Binding Addiction Module Antidote Protein with a Helical Minibinder

The site on addiction module antidote protein poses a mixed chemical problem. Its helices expose methionines, alanines and a tyrosine among aspartates and glutamates, so a binder must cover nonpolar surface while accommodating the negative charges beside it.

Target sequence: MKRHDDAVVEMLRQDPGMALDYLRAAFDELDEQGGEAAFLMALRHVVEAQGGMAVVAERAKVSRESLYRALSPKGNPTLRTMTAVIKATGIQFHDLMHVH

Starting binder, 87 residues: MNSQEKREAAHATLKRLKQELRAMKGREGGAALFRKLNRLEASFKEIGRNLDDMNPEERAYGKTMIRLAIKLVRIIRRKLREKEAAA

Predicted complex (target, then binder):
């Protein structure tokens, strides 16, 4: 499955505007069954597209270990951590609230 | 189809989606590109239906990946509509 993640990350790197749309689409289904795991996976893809775990962790002022754990399949990041990570990828949290 | 074959089918389908994203940025467009995107969405849905005999962890990961791949197809299709509407 790592090759599938790599393909998605490559597509997000080719079109930076797609990262916002992708994350927003996952955010819109956050309260559905499986939606939290899907959102964390989508955010991990965006993080990898925007320089990777080390770079984004530095920008978000969290440890790499905390970021790795937060974005793992069973992660449960705090609102503060999630907001900082999203902002570190160049996306404003309130932009996820936009329709379309 | 065994677990490895399912992974290869999903990867091949993602590679085709990447090709269509590149085609959208070129001059290719119109009905042909929409048909290719619709077929890709159908392919992802079929792969998702065939995850039943994977172990639970692989099934959960695969379902999540397929769900997101379908969102990518829909985003690309929407961007194509917007590109054609602006022209």
């Amino acid at each position: 499955m790592k090759r599938h993640d790599d393909a998605v990350v490559e597509m997000l790197r080719q079109d930076p505007g797609m990262a916002l749309d992708y994350l927003r689409a996952a955010f819109d289904e956050l309260d559905e069954q499986g939606g939290e795991a899907a959102f964390l996976m989508a955010l991990r893809h965006v993080v990898e597209a925007q320089g990777g775990m080390a770079v984004v962790a530095e920008r978000a002022k969290v440890s790499r270990e905390s970021l790795y754990r937060a974005l793992s399949p069973k992660g449960n990041p705090t609102l503060r951590t999630m907001t900082a990570v999203i902002k570190a990828t160049g996306i404003q949290f309130h932009d996820l609230m936009h329709v379309h | 189809m065994n677990s490895q074959e399912k992974r290869e089918a999903a990867h091949a389908t993602l590679k085709r989606l990447k090709q269509e994203l590149r085609a959208m940025k070129g001059r290719e467009g119109g009905a042909a590109l929409f048909r290719k995107l619709n077929r890709l969405e159908a392919s992802f849905k079929e792969i998702g239906r065939n995850l039943d005999d994977m172990n639970p962890e692989e099934r959960a990961y695969g379902k999540t990946m397929i769900r997101l791949a379908i969102k990518l197809v829909r985003i690309i299709r929407r961007k194509l509509r917007e590109k054609e509407a602006a022209a």

All structures and outcomes here are computed rather than measured, with changes in binding reflecting how a structure prediction model rates each variant's interface. The binder meets the target through helices 1 and 3. Each design mutates the current lead, the best binder so far, and is compared with it.

1. Binder Leu21 goes to Ile and Leu72 to Phe. Leu21, in helix 1, touches target Met11 and Met18, while Leu72, in helix 3, rests against target Val8, Met18 and Tyr22. The pair is predicted to be deleterious. Phe72 adds target Met11 and Leu12 to its neighbors, but Ile21 has no steady contact, and binder Glu8 loses its salt bridge to target Arg3. The larger ring may gain contacts at the expense of helix 1.

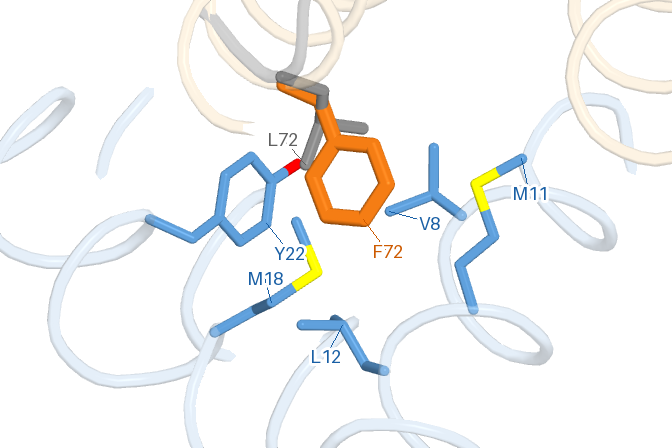
Leu72 to Phe among target Val8, Met11, Leu12, Met18 and Tyr22, with the old side chain gray, the new one orange and target residues blue. These views use one predicted model apiece and draw its polar contacts as dashes; only those that persist from model to model count as bonds in the text.

2. In helix 3, Leu68 becomes Trp and Lys79 becomes Tyr. The leucine lies against target Tyr22, Met41 and Ala42, and the lysine touches target Met18 and pairs with Asp21. This design is predicted to be strongly harmful. It cannot be placed reliably on the target, so crowding by tryptophan and loss of the salt bridge are only possible explanations.

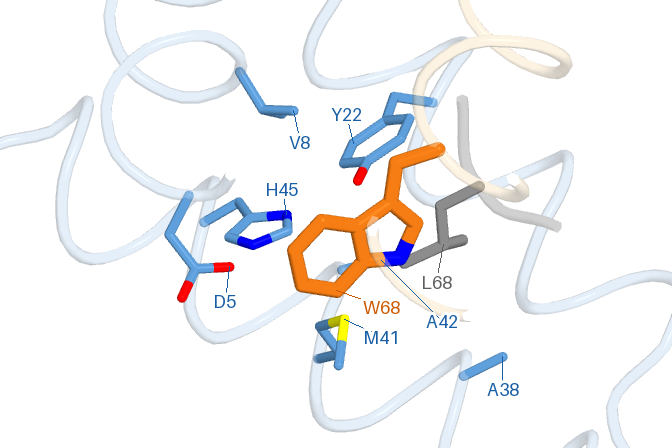
Leu68 to Trp, laid onto the earlier design's pose, near target Tyr22, Met41 and Ala42.

3. Leu17 to Phe alters a helix 1 contact with target Met11, and Met65 to His alters a helix 3 residue spanning target His4, Asp5, Met41 and His45. Together they are predicted to be harmful. Phe17 finds no consistent partner and His65 keeps only target Met41, suggesting weaker packing along both helices.

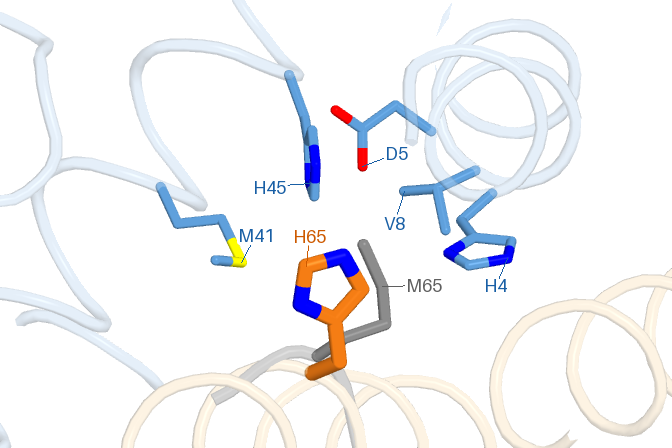
Met65 to His beside target His4, Asp5, Met41 and His45.

4. Lys25 and Leu68 both become Tyr. Lys25, in a loop, hydrogen bonds to the target's Gln14 backbone and touches Asp15, while Leu68 occupies the patch around target Tyr22 and Met41. The predicted effect is severely deleterious, and no dependable pose emerges. A second aromatic substitution at 68 has fared badly, hinting at limited room there.

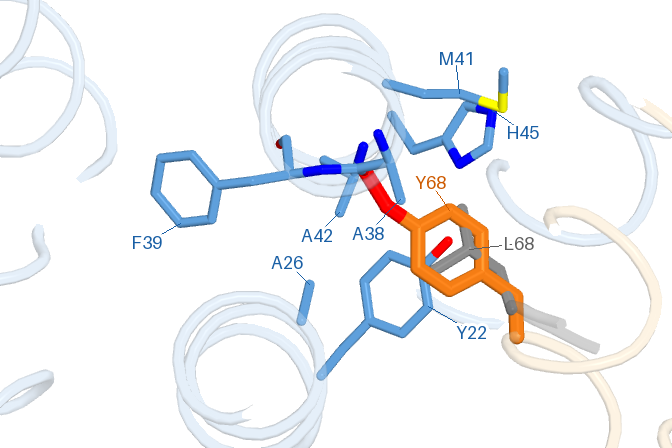
Leu68 to Tyr near target Tyr22, Ala38, Met41 and Ala42.

5. Arg67 to Glu accompanies Leu72 to Phe, at the contact with target Val8, Met18 and Tyr22. From helix 3, Arg67 forms salt bridges with target Glu29 and Glu32 and hydrogen bonds to the backbone of Gln33 and Gly34. The combination is predicted to be very harmful, leaving the binding geometry uncertain. A carboxylate facing two glutamates would plausibly be repelled, although Phe72 may contribute.

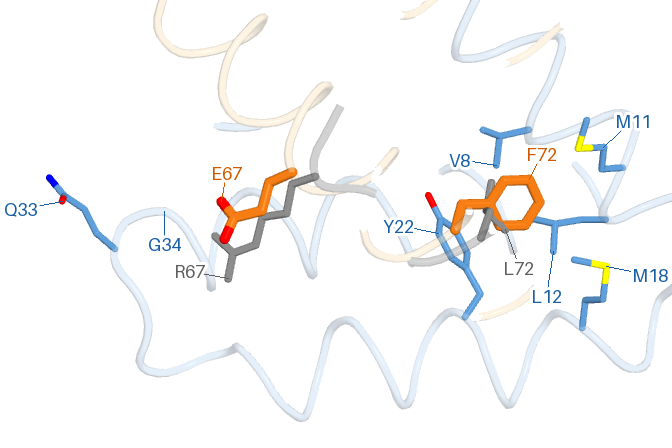
Leu72 to Phe and Arg67 to Glu, with target Met18, Tyr22, Gln33 and Gly34.

6. Leu14, which touches target His4 from helix 1, changes to Thr, and Ile76, which touches target Met18 from helix 3, changes to Leu. These mutations are predicted to be neutral and are not kept. Thr14 hydrogen bonds to target His4 and reaches Ala7, while Leu76 retains Met18. Binder Arg7, Glu8 and His11 each lose a polar interaction, perhaps cancelling the gain.

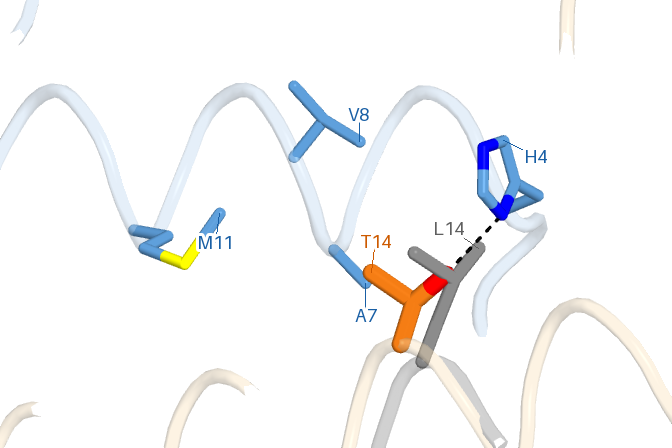
Leu14 to Thr beside target His4, Ala7, Val8 and Met11.

7. This design combines Arg22 to Lys with Leu72 to His. Arg22, in helix 1, only grazes target Gln14, whereas Leu72 sits among target Val8, Met18 and Tyr22. It is predicted to be strongly deleterious, with no trustworthy arrangement of the complex. Putting a polar ring on that nonpolar patch seems a likelier cause than the conservative change at the edge.

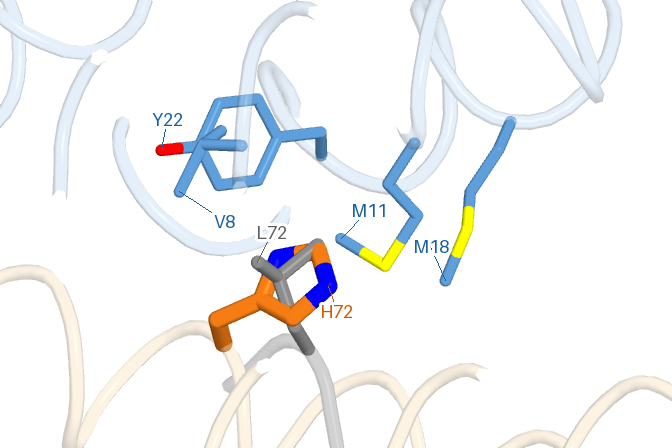
Leu72 to His among target Val8, Met11, Met18 and Tyr22.

8. His11 becomes Phe and Tyr61 becomes Glu. His11, in helix 1, contacts target Arg3 and His4. Tyr61, in helix 3, lies on target Met1 and Met41 and hydrogen bonds to Asp5. The prediction is markedly harmful, and the binder's placement is unresolved. Glutamate might be repelled by target Asp5, but replacing His11 could matter as much or more.

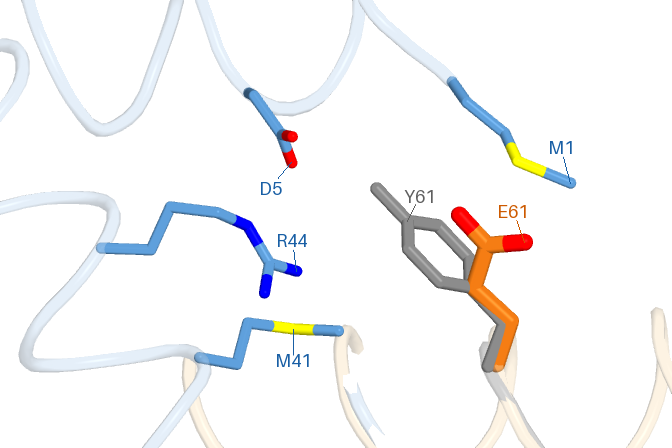
Tyr61 to Glu near target Met1, Asp5, Met41 and Arg44.

9. Arg7 to Ile is paired with Ile76 to Leu. Arg7, in helix 1, touches target Met1 and makes a backbone hydrogen bond with His4, and Ile76 touches target Met18. This design is predicted to be strongly beneficial and becomes the current lead. Ile7 rests on target His4, Leu76 keeps Met18, and binder Leu14 and Lys15 now meet target Met11. Leu76 also appeared in neutral design 6, which points toward Ile7 without isolating it. A compact, uncharged side chain may let helix 1 settle better.

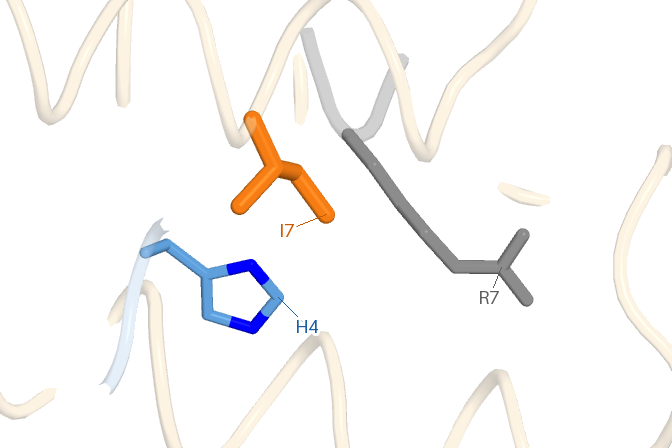
Arg7 to Ile beside target His4, with the earlier binder laid onto this design's pose.

10. Lys15 goes to Leu and Met65 to Ala. In the current lead, Lys15 of helix 1 forms a salt bridge with target Glu10 and touches Met11, while Met65 spans target His4, Asp5, Met41 and His45. The pair is predicted to be helpful and is carried forward with Ile7 and Leu76. Leu15 lies against target Glu10 and Met11, Ala65 makes little contact, and binder Glu8 and Lys18 gain hydrogen bonds to the target backbone. Leucine may suit the methionine surface, or alanine may make room for a better fit.

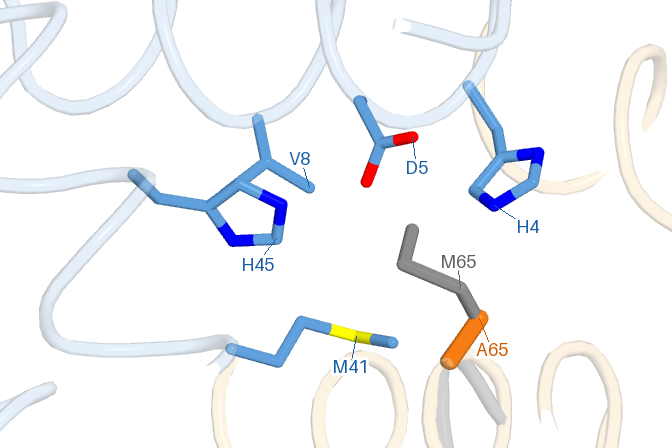
Met65 to Ala near target His4, Asp5, Met41 and His45.

11. Ile7, resting on target His4, becomes Tyr, and Tyr61 becomes Asp. Tyr61 now contacts target His4, Met41 and Pro73 and hydrogen bonds to Asp5 and Arg44. The result is predicted to be deleterious. Tyr7 reaches target Met1 and hydrogen bonds to His4, but Asp61 scarcely reaches Met41, and binder Glu8 and Lys18 lose their bonds to the target backbone. Either extra bulk at 7 or lost coverage at 61 could be responsible.

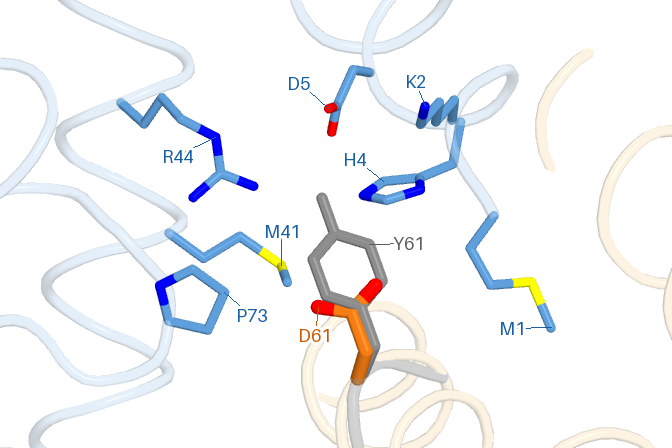
Tyr61 to Asp near target His4, Asp5, Met41, Arg44 and Pro73.

12. The mutations are Ile7 to Thr, beside target His4, and Arg67 to Gln. The arginine pairs with target Glu29, bonds to the Gln33 and Gly34 backbone and touches Ala38. They are predicted to be harmful. Thr7 still contacts target His4, whereas Gln67 only brushes the target. A shorter, neutral side chain probably cannot replace arginine's network, though Thr7 may also carry a cost.

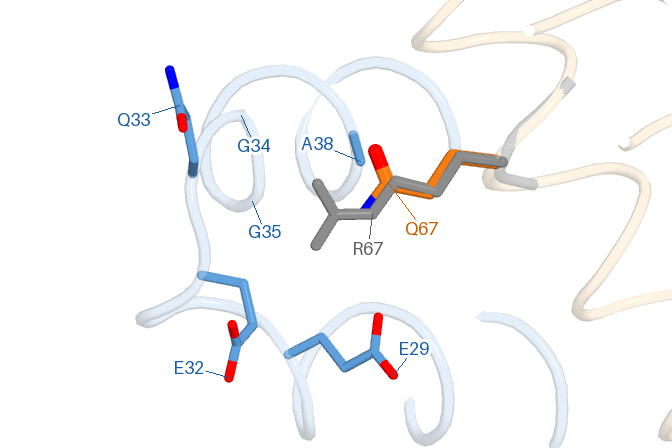
Arg67 to Gln beside target Glu29, Glu32, Gln33, Gly34 and Ala38.

13. Ile7 to Gln comes with Leu68 to Trp. Ile7 covers target His4, and Leu68 fits among target Tyr22, Ala38, Met41 and Ala42. A strongly deleterious effect is predicted, without a pose firm enough to interpret. All three designs with a large ring at 68 fare this way despite different accompanying mutations, which supports a size limit.

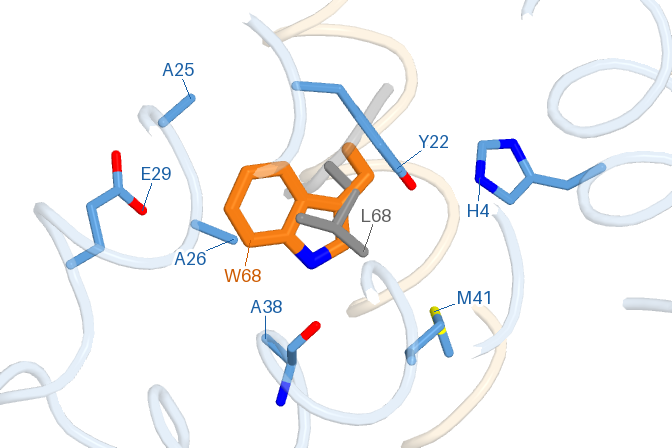
Leu68 to Trp with target Tyr22, Ala25, Ala26, Ala38 and Met41.

14. Leu68, in that same nonpolar patch, changes to Met, and Lys71 changes to Asn. Lys71 extends from helix 3 across target Ala25 and Ala26 to a salt bridge with Glu29. The design is predicted to be harmless but no better, so the current lead stands. Met68 contacts target Tyr22, Ala26 and Ala38, and Asn71 hydrogen bonds to Glu29. Flexible methionine seems to fit, and a regained salt bridge from binder Arg67 to target Glu32 may offset the lost one.

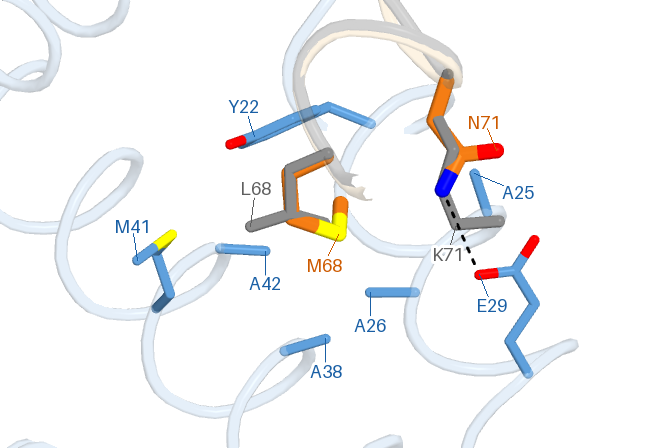
Leu68 to Met and Lys71 to Asn, with target Tyr22, Ala25, Ala26, Glu29 and Ala38.

15. Lys18 to Leu joins Tyr61 to Asp. Lys18, in helix 1, touches target Met11, bonds to its backbone and pairs with Asp15, while Tyr61 covers the region around target Asp5, Met41 and Arg44. The predicted effect is neutral, and neither mutation is retained. Leu18 contacts target Met11, Asp15 and Met18, and Asp61 forms a salt bridge with target Lys2. These contacts may compensate for the missing ring, so Tyr61 appears replaceable in some settings.

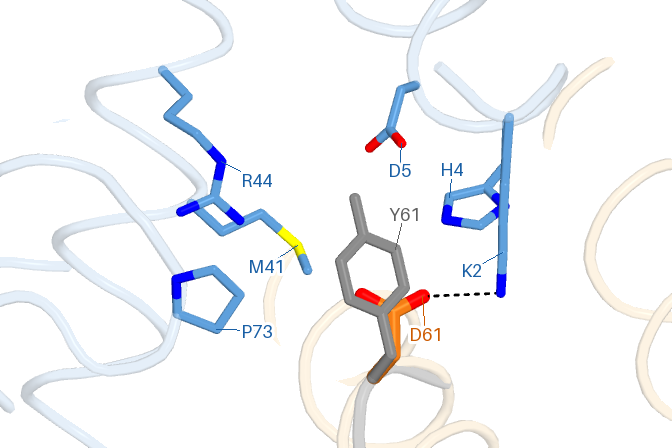
Tyr61 to Asp with target Lys2, Asp5, Met41 and Arg44.

16. Lys18 becomes Ser and Lys79 becomes Gln. The first touches target Met11 and pairs with Asp15, and the second touches target Met18 and pairs with Asp21. Replacing both is predicted to be neutral, leaving the current lead in place. Ser18 stays against target Met11, Gln79 hydrogen bonds to target Asp15, and binder Gln19 bonds to target Gln14. Such salt bridges may add little because water competes for the charges.

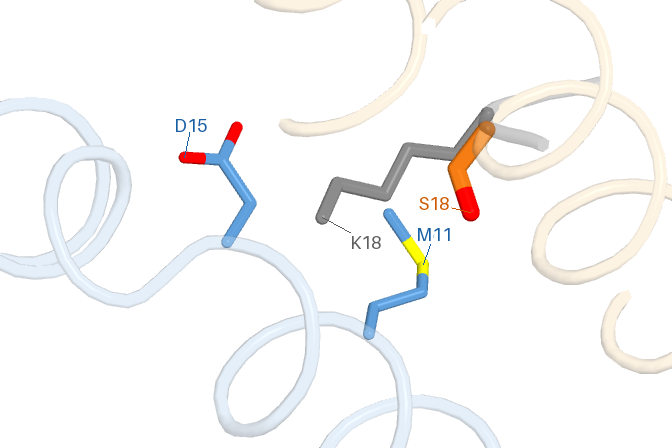
Lys18 to Ser beside target Met11 and Asp15.

17. Leu14, now against target Met11, goes to Ile, and Leu68, among target Tyr22, Ala38, Met41 and Ala42, goes to Met. These exchanges are predicted to be harmless, with no gain to carry forward. Ile14 keeps target Met11, and Met68 trades Ala42 for Ala26. Similar size and hydrophobicity probably preserve the fit.

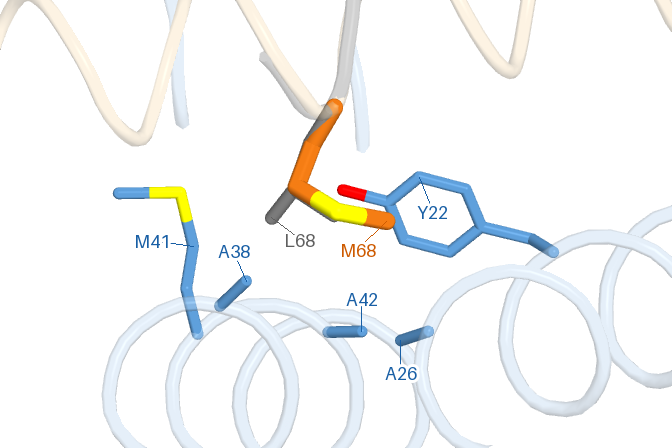
Leu68 to Met among target Tyr22, Ala26, Ala38, Met41 and Ala42.

18. In helix 1, Glu8 becomes Thr and Lys18 becomes Glu. Glu8 lies against target Arg3 and His4 and bonds to the His4 backbone, while Lys18 engages target Met11 and Asp15. The outcome is predicted to be neutral, and the current lead is unchanged. Thr8 hardly contacts the target, and Glu18 stays on target Met11 despite the like charge of Asp15 nearby. New hydrogen bonds from binder Gln4, Gln19 and Arg22 may balance the losses.

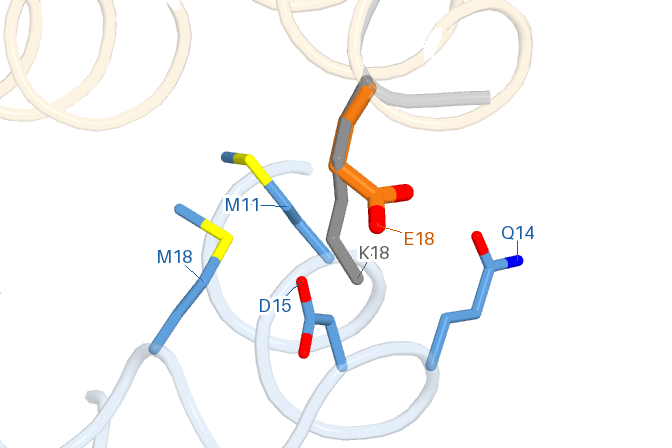
Lys18 to Glu near target Met11, Gln14, Asp15 and Met18.

The best of the series is design 10, which carries Arg7 to Ile, Lys15 to Leu, Met65 to Ala and Ile76 to Leu. Its interface is modelled with confidence and is predicted to be far better than that of the starting binder.

Final sequence: MNSQEKIEAAHATLLRLKQELRAMKGREGGAALFRKLNRLEASFKEIGRNLDDMNPEERAYGKTAIRLAIKLVRILRRKLREKEAAA

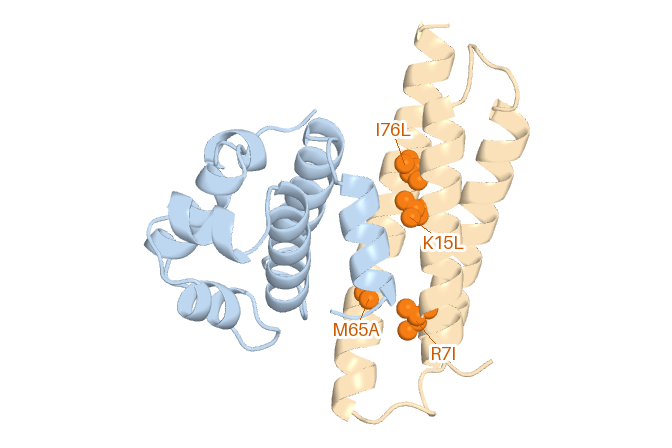
The whole final complex, with the target pale blue, the binder pale orange and side chains that differ from the start as orange spheres.

For this target, the predictions favor an aliphatic core on binder helix 3. Position 68 takes leucine or methionine against target Tyr22 and Ala38, while Leu72, Ile75 and Leu76 cover the surface around target Met11, Met18 and Tyr22. Beside this core, binder Arg67 is favored for reaching target Glu29 and the adjoining loop backbone. On helix 1, the preferred combination places Ile7 against target His4 and nonpolar residues at 14 and 15 against target Met11, together with a small alanine at 65 on helix 3.

Binder positions 18, 71 and 79 appear tolerant of losing their positive charge, and tyrosine is the safer choice at 61, although aspartate is accommodated in one pairing. Because the mutations come in pairs, each individual preference remains an inference. With that limit, the predictions argue against large aromatic rings at 68, phenylalanine or histidine at 72, and removing or reversing the positive charge at 67.